User: Which surface does this nanobody cover on its target, a bacterial helix-turn-helix conjugative transposon-like domain-containing protein?

Target: MGNPNLLPYETIVRATNGEPEAVDEVLRHYSKQIRIAAIENGHIDRDTEDSIKQRLVTALFKFRFDEQKV

Starting nanobody: QVQLQESGGGLVQPGGSLRLSCAASGFTVSDYYMSWVRQAPGEGREWVSTISPNGRDHYYADSVKGRFTIARDNVKNTLYLLMDSLKSDDTAVYYCARLGSPGSSPTYWGQGTQVTVSS

Predicted structure:
């Protein structure tokens, strides 16, 4: 598969570092999948779509900052 | 030089309120994702809250949602964390951090400010 449809690993790493352009790219790249996951009763539910985006961004920040005490 | 200096911590009773400040220099806070992170004694680091560069998006960990508010004053180049309904589990050193470093560069951190919630 060609390069335009895949999110480069370097972009994912930059997004976990919180770089604004990289975070936007991750959200843009998965926008179709987010909209599909938000479909309810044949329609995109905007509240569900926003909730999934919020969880994705939150996961990026938790991945970046959280540290477990072993 | 990028510098972050937290202040405003202290000793409060449960249910109390505090406002933390993070004075930034060497960069413009509105160019970066800015975060609050905390670490309790003997525990791992925990992400608390993040504000987007344009200031429109605010994100919170579930443990503080509804009680803490992240805010920013672009004129003073200062980040804030408004903490209400504090409880003992909120006792920690609170750090502000600048995200969005080029490549895999480390996040910049402040020195931290101690918040102690005790009955």
């Amino acid at each position: 598969m060609g390069n335009p449809n895949l999110l480069p690993y370097e972009t994912i790493v930059r997004a976990t570092n919180g770089e604004p352009e990289a975070v936007d790219e991750v959200l843009r790249h998965y926008s179709k999948q987010i909209r599909i996951a938000a479909i309810e009763n044949g329609h995109i539910d905007r509240d569900t779509e926003d909730s999934i985006k919020q969880r994705l961004v939150t996961a990026l920040f938790k991945f970046r900052f959280d540290e477990q005490k072993v | 030089q990028v510098q972050l200096q937290e202040s405003g911590g202290g000793l409060v009773q449960p249910g109390g309120s505090l406002r933390l400040s993070c004075a930034a220099s060497g960069f413009t806070v509105s160019d970066y994702y800015m975060s609050w992170v905390r670490q309790a004694p003997g525990e791992g680091r925990e992400w608390v809250s993040t504000i987007s560069p344009n200031g429109r998006d605010h994100y919170y960990a579930d443990s503080v949602k509804g009680r803490f508010t992240i805010a920013r004053d672009n004129v003073k180049n200062t980040l804030y964390l408004l903490m209400d309904s504090l409880k003992s589990d909120d006792t920690a050193v609170y750090y502000c951090a600048r995200l969005g470093s080029p490549g895999s560069s480390p996040t910049y951190w402040g020195q931290g400010t101690q918040v102690t919630v005790s009955s």

Reply: It covers a mostly helical face that includes target N17, P20, V23, V57, F61 and F65, along with neighbouring loops bearing acidic residues. The nanobody meets it with all three CDR loops and with framework residues V37, R45, W47 and W109. All structures and outcomes here come from scored computational models, not from measurements. Numbering runs sequentially along each chain and follows no antibody scheme.

User: Binder L99, in CDR3, rests against target N17, G18, F61 and F65. What does L99V do?

Reply: It ranks about level with the start, which remains the parent, meaning the best design so far. The variant's pose is uncertain, so I cannot say which contacts the shorter valine keeps.

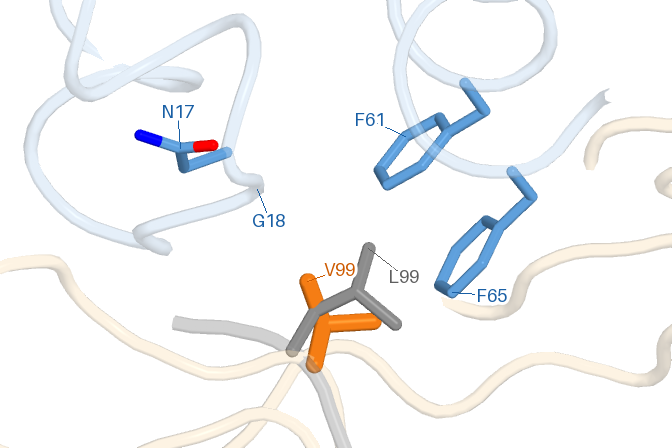
L99V beside target N17, G18, F61 and F65, with the old side chain gray, the new one orange and target residues blue. The close-ups each come from a single predicted structure, whose polar contacts are dashed; the discussion ignores those that don't recur across predictions.

User: P102, also in CDR3, only grazes target E19. How does P102K fare?

Reply: It is predicted to improve binding and is carried forward. The lysine also just grazes E19, so direct contacts do not explain the gain. A positive charge near an acidic side chain may help at a distance.

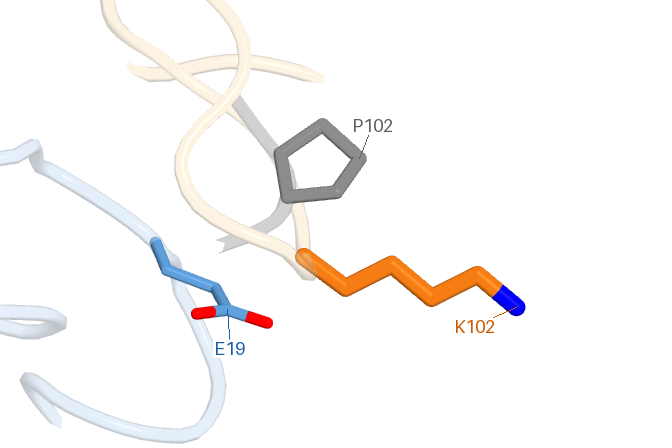
P102K with target E19.

User: In this parent, Y59 of CDR2 lies against target V57. What about Y59N?

Reply: The ranking hardly moves, and Y59 stays. Asparagine still meets V57, which may be why the smaller side chain is tolerated.

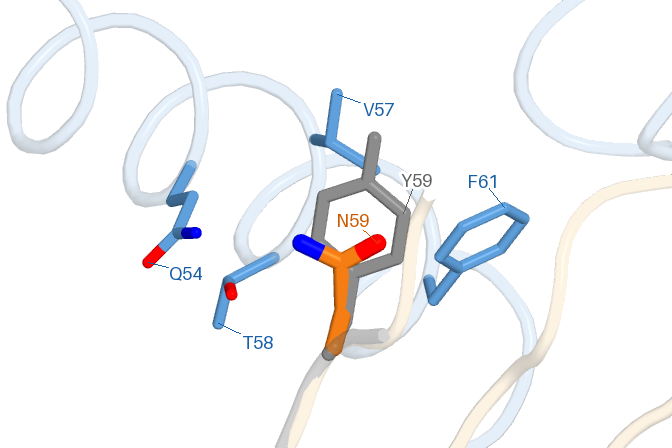
Y59N with target Q54, V57, T58 and F61.

User: T107 in CDR3 hydrogen-bonds to target R64 and touches F65. What follows from T107I?

Reply: This variant is superior by the score and becomes the parent. Isoleucine gives up the hydrogen bond and sits against target N17, R64 and F65. Elsewhere, binder S35 and A97 lose contact with F65, and binder R45 comes close to the similarly charged R64. The larger nonpolar surface probably outweighs those costs.

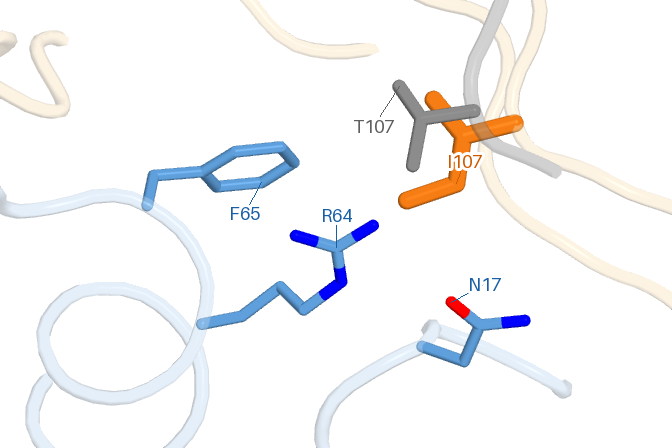
T107I with target N17, R64 and F65.

User: S104 in CDR3 brushes target E19. Does S104D matter?

Reply: Predicted binding is essentially unchanged, so serine remains. The aspartate holds no steady contact with the target, which may explain the indifference, although binder S35 regains its contact with target F65.

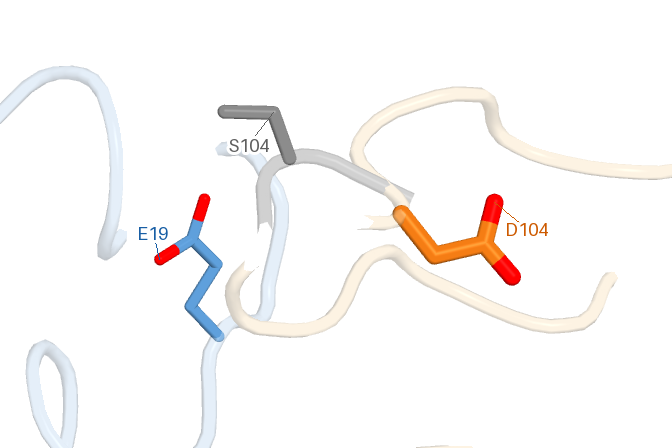
S104D with target E19.

User: Y33 in CDR1 lies across target P20, V23 and F61. What happens with Y33D?

Reply: It ranks far worse than the parent and is dropped. No reliable pose emerges, but a short, charged aspartate is presumably a poor substitute for an aromatic ring covering three nonpolar residues.

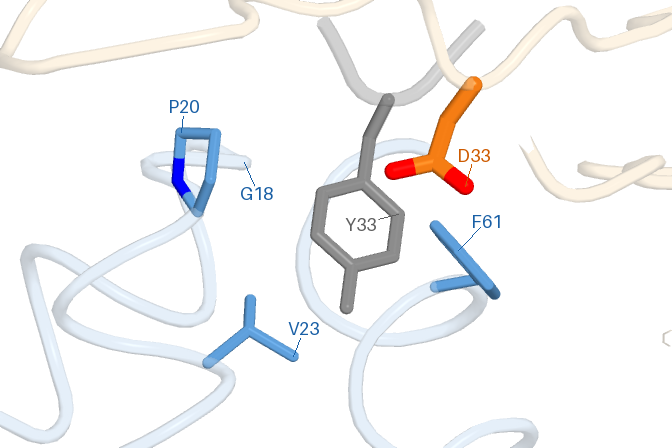
Y33D with target G18, P20, V23 and F61.

User: Binder L99 still contacts target N17, G18, F61 and F65. How does L99T compare?

Reply: It is predicted to bind much more weakly, so leucine stays. Threonine keeps only F65 of those four, and new contacts elsewhere, including a hydrogen bond from the backbone of binder Y60 to target Q54, do not compensate. Since the similarly sized valine is tolerated, the likely problem is a hydroxyl in a nonpolar site. That comparison is tentative, as the valine trial has a different parent and an uncertain pose.

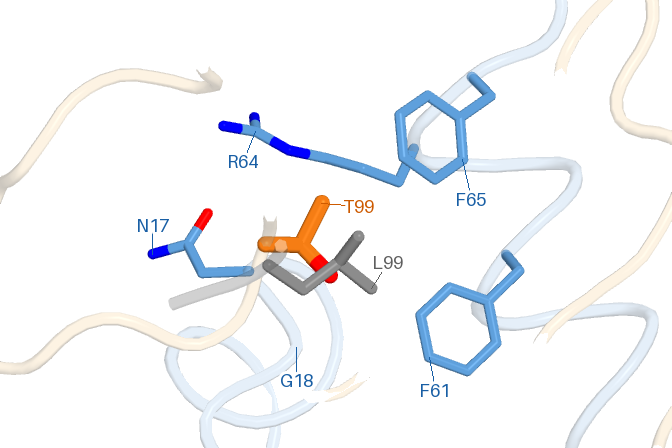
L99T with target N17, G18, F61, R64 and F65.

User: And S101H, where the CDR3 serine skims target E19 and P20?

Reply: It is neither superior nor inferior by the score, and is not kept. Histidine settles against P20, but this contact apparently adds little.

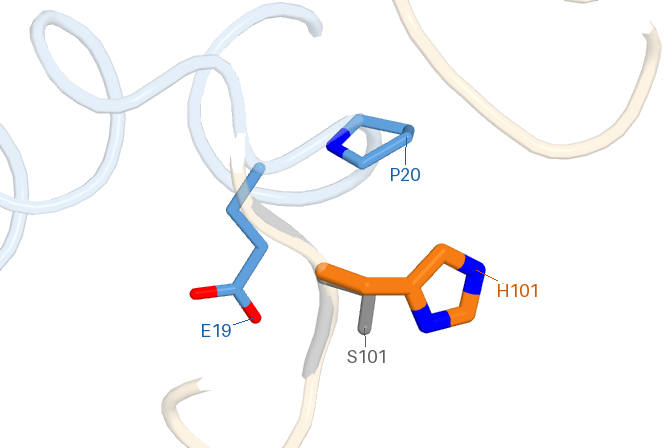
S101H with target E19 and P20.

User: T50 in CDR2 touches target F61. What is the effect of T50M?

Reply: The edit is predicted to impair binding, and the parent keeps threonine. Methionine still touches F61, but binder Y33 loses its own contact with that ring, and binder I107 loses target R64. The longer side chain may crowd the site and shift the fit.

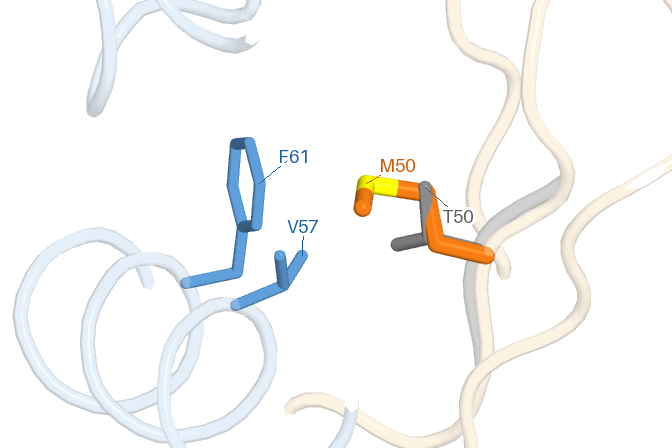
T50M with target V57 and F61.

User: What if Y33L replaces the binder tyrosine that covers target P20, V23 and F61?

Reply: The result is far inferior by the score, so Y33 stays. There is no dependable pose to inspect. With both leucine and aspartate faring badly, nonpolar character alone seems insufficient, and the site probably needs tyrosine's reach or flat ring.

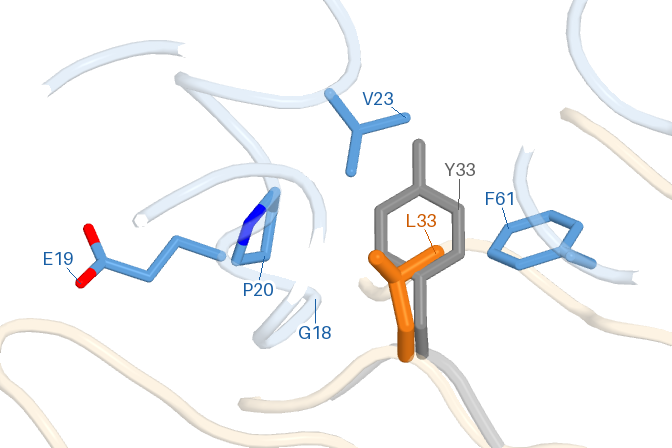
Y33L with target G18, E19, P20, V23 and F61.

User: D57 in CDR2 has no lasting contact with the target. What does D57R give?

Reply: It is predicted to bind more tightly, making it the new parent. Arginine forms a salt bridge with target D24, and binder Y59 gains contact with target F61. A long, positive side chain likely suits this spot because it reaches a carboxylate that aspartate would tend to repel.

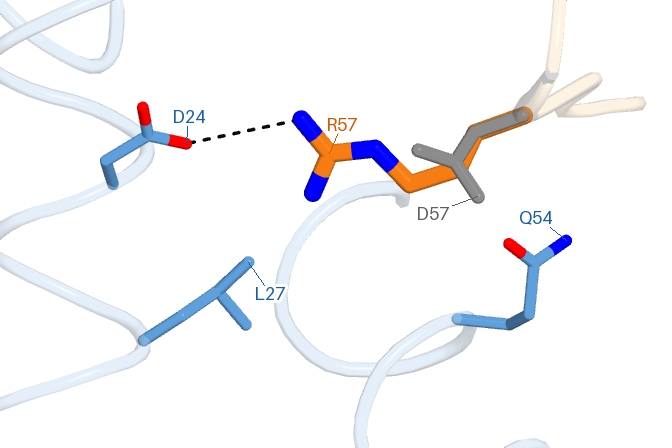
D57R with target D24, L27 and Q54.

User: Binder Y59 now rests on target Q54, V57 and F61. How does Y59S rank?

Reply: It ranks worse and is set aside. Serine hydrogen-bonds to Q54 but loses the ring's packing, while binder R57 picks up a hydrogen bond to Q54 and contact with target V57. These apparently cannot replace the ring. The earlier tolerance of asparagine may reflect its retained V57 contact, in a parent where tyrosine touches less.

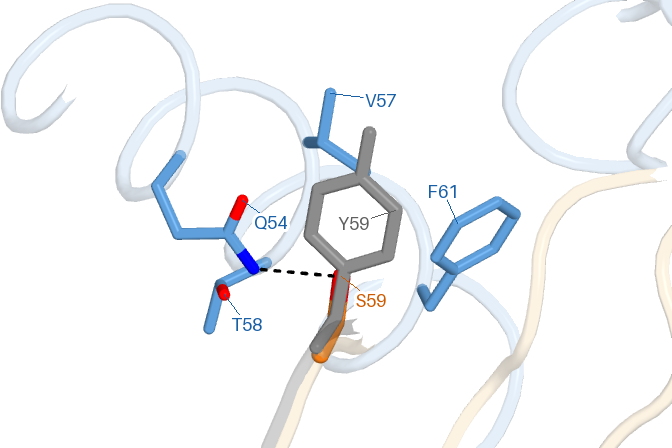
Y59S with target Q54, V57, T58 and F61.

User: Binder S104 still brushes target E19. What does S104D do in this parent?

Reply: Again the ranking is about the same, and serine is retained. As before, aspartate finds no stable partner, suggesting that this side chain contributes little.

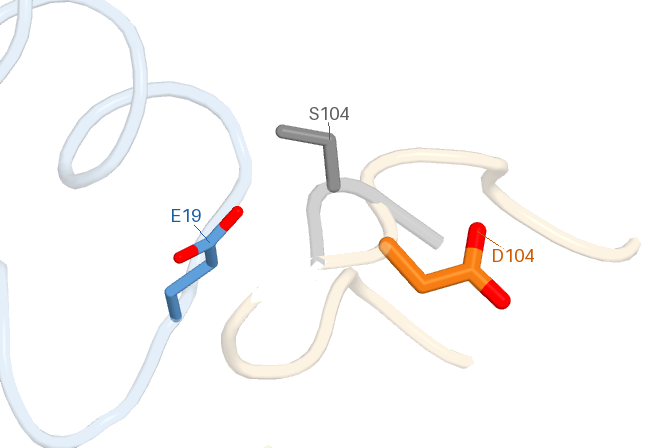
S104D with target E19.

User: Binder K102 lightly touches target E19 and E21. What about K102L?

Reply: Weaker binding is predicted, so lysine stays. Leucine only grazes E19, though the backbone of binder G103 gains a hydrogen bond to that residue. Lysine outranks both proline and leucine, which fits a loose attraction to the nearby glutamates, even without a salt bridge.

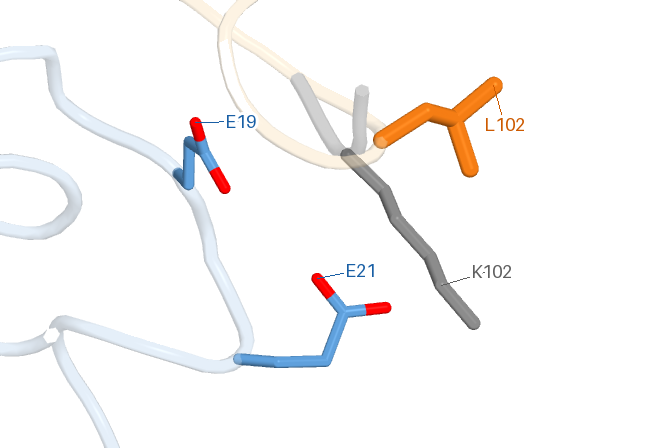
K102L with target E19 and E21.

User: Binder S101 makes glancing contact with target E19. How does S101R turn out?

Reply: It ranks alongside the parent and is not adopted. Arginine merely skims target E19 and P20, so the value of a positive charge in this loop seems to depend on its position.

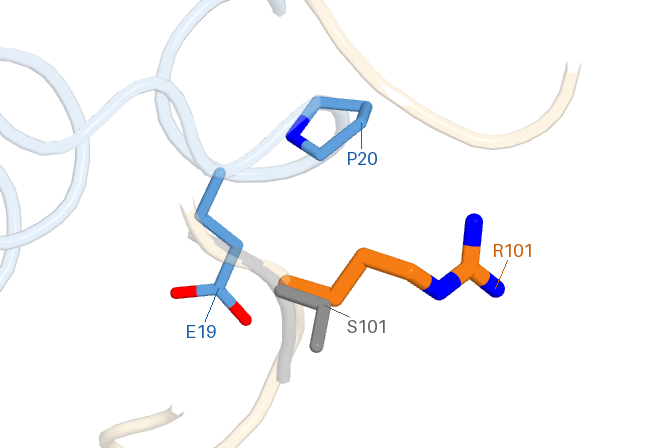
S101R with target E19 and P20.

User: G100 in CDR3 shares a backbone-to-backbone hydrogen bond with target N17. What comes of G100Q?

Reply: Predicted binding holds steady, and glycine remains. Glutamine keeps the hydrogen bond and adds packing against N17, while binder I107 loses target R64. The bond needs no particular side chain, and the other changes may cancel out.

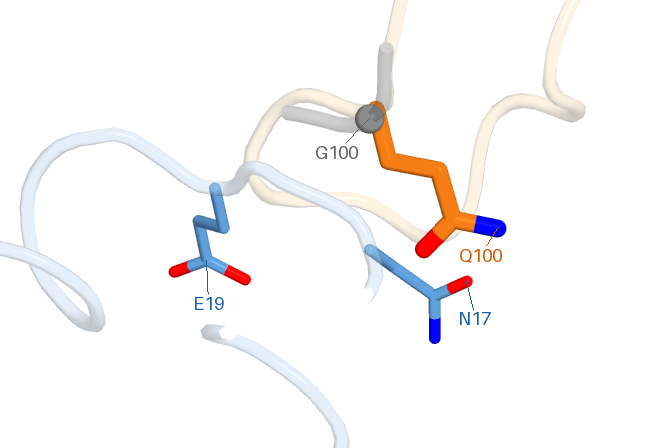
G100Q with target N17 and E19.

User: Which design ranks best overall?

Reply: The variant carrying P102K, T107I and D57R. It ranks far better than the start, and its interface is predicted with confidence.

Its sequence: QVQLQESGGGLVQPGGSLRLSCAASGFTVSDYYMSWVRQAPGEGREWVSTISPNGRRHYYADSVKGRFTIARDNVKNTLYLLMDSLKSDDTAVYYCARLGSKGSSPIYWGQGTQVTVSS

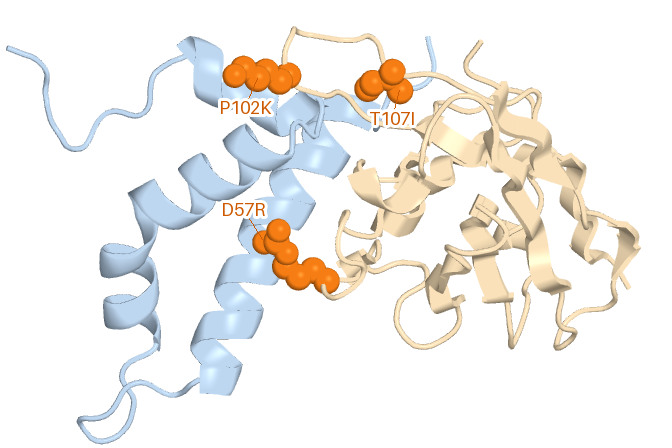
The whole final complex, with the target pale blue, the binder pale orange and the side chains changed by D57R, P102K and T107I as orange spheres.

User: What does this target want from a binder?

Reply: The predictions favor close, largely nonpolar cover over target F61 and F65 and the adjoining P20 and V23. On the binder, that means tyrosine at 33, a nonpolar residue such as leucine at 99, compact threonine at 50 and isoleucine at 107. Tyrosine at 59 is preferred to serine, though asparagine is tolerated in an earlier parent. Framework V37, W47 and W109 also surround target F65, and binder R45 pairs with target E67, but no trial tests these positions.

Around that core, the predictions favor positive charge at particular binder positions: arginine at 57 to pair with target D24, and lysine at 102 near target E19 and E21. The edits tried at binder 100, 101 and 104 make little difference. For tighter predicted binding, avoid trading the ring at 33 for a smaller side chain, putting a polar residue at 99, adding bulk at 50 or removing the charge at 102.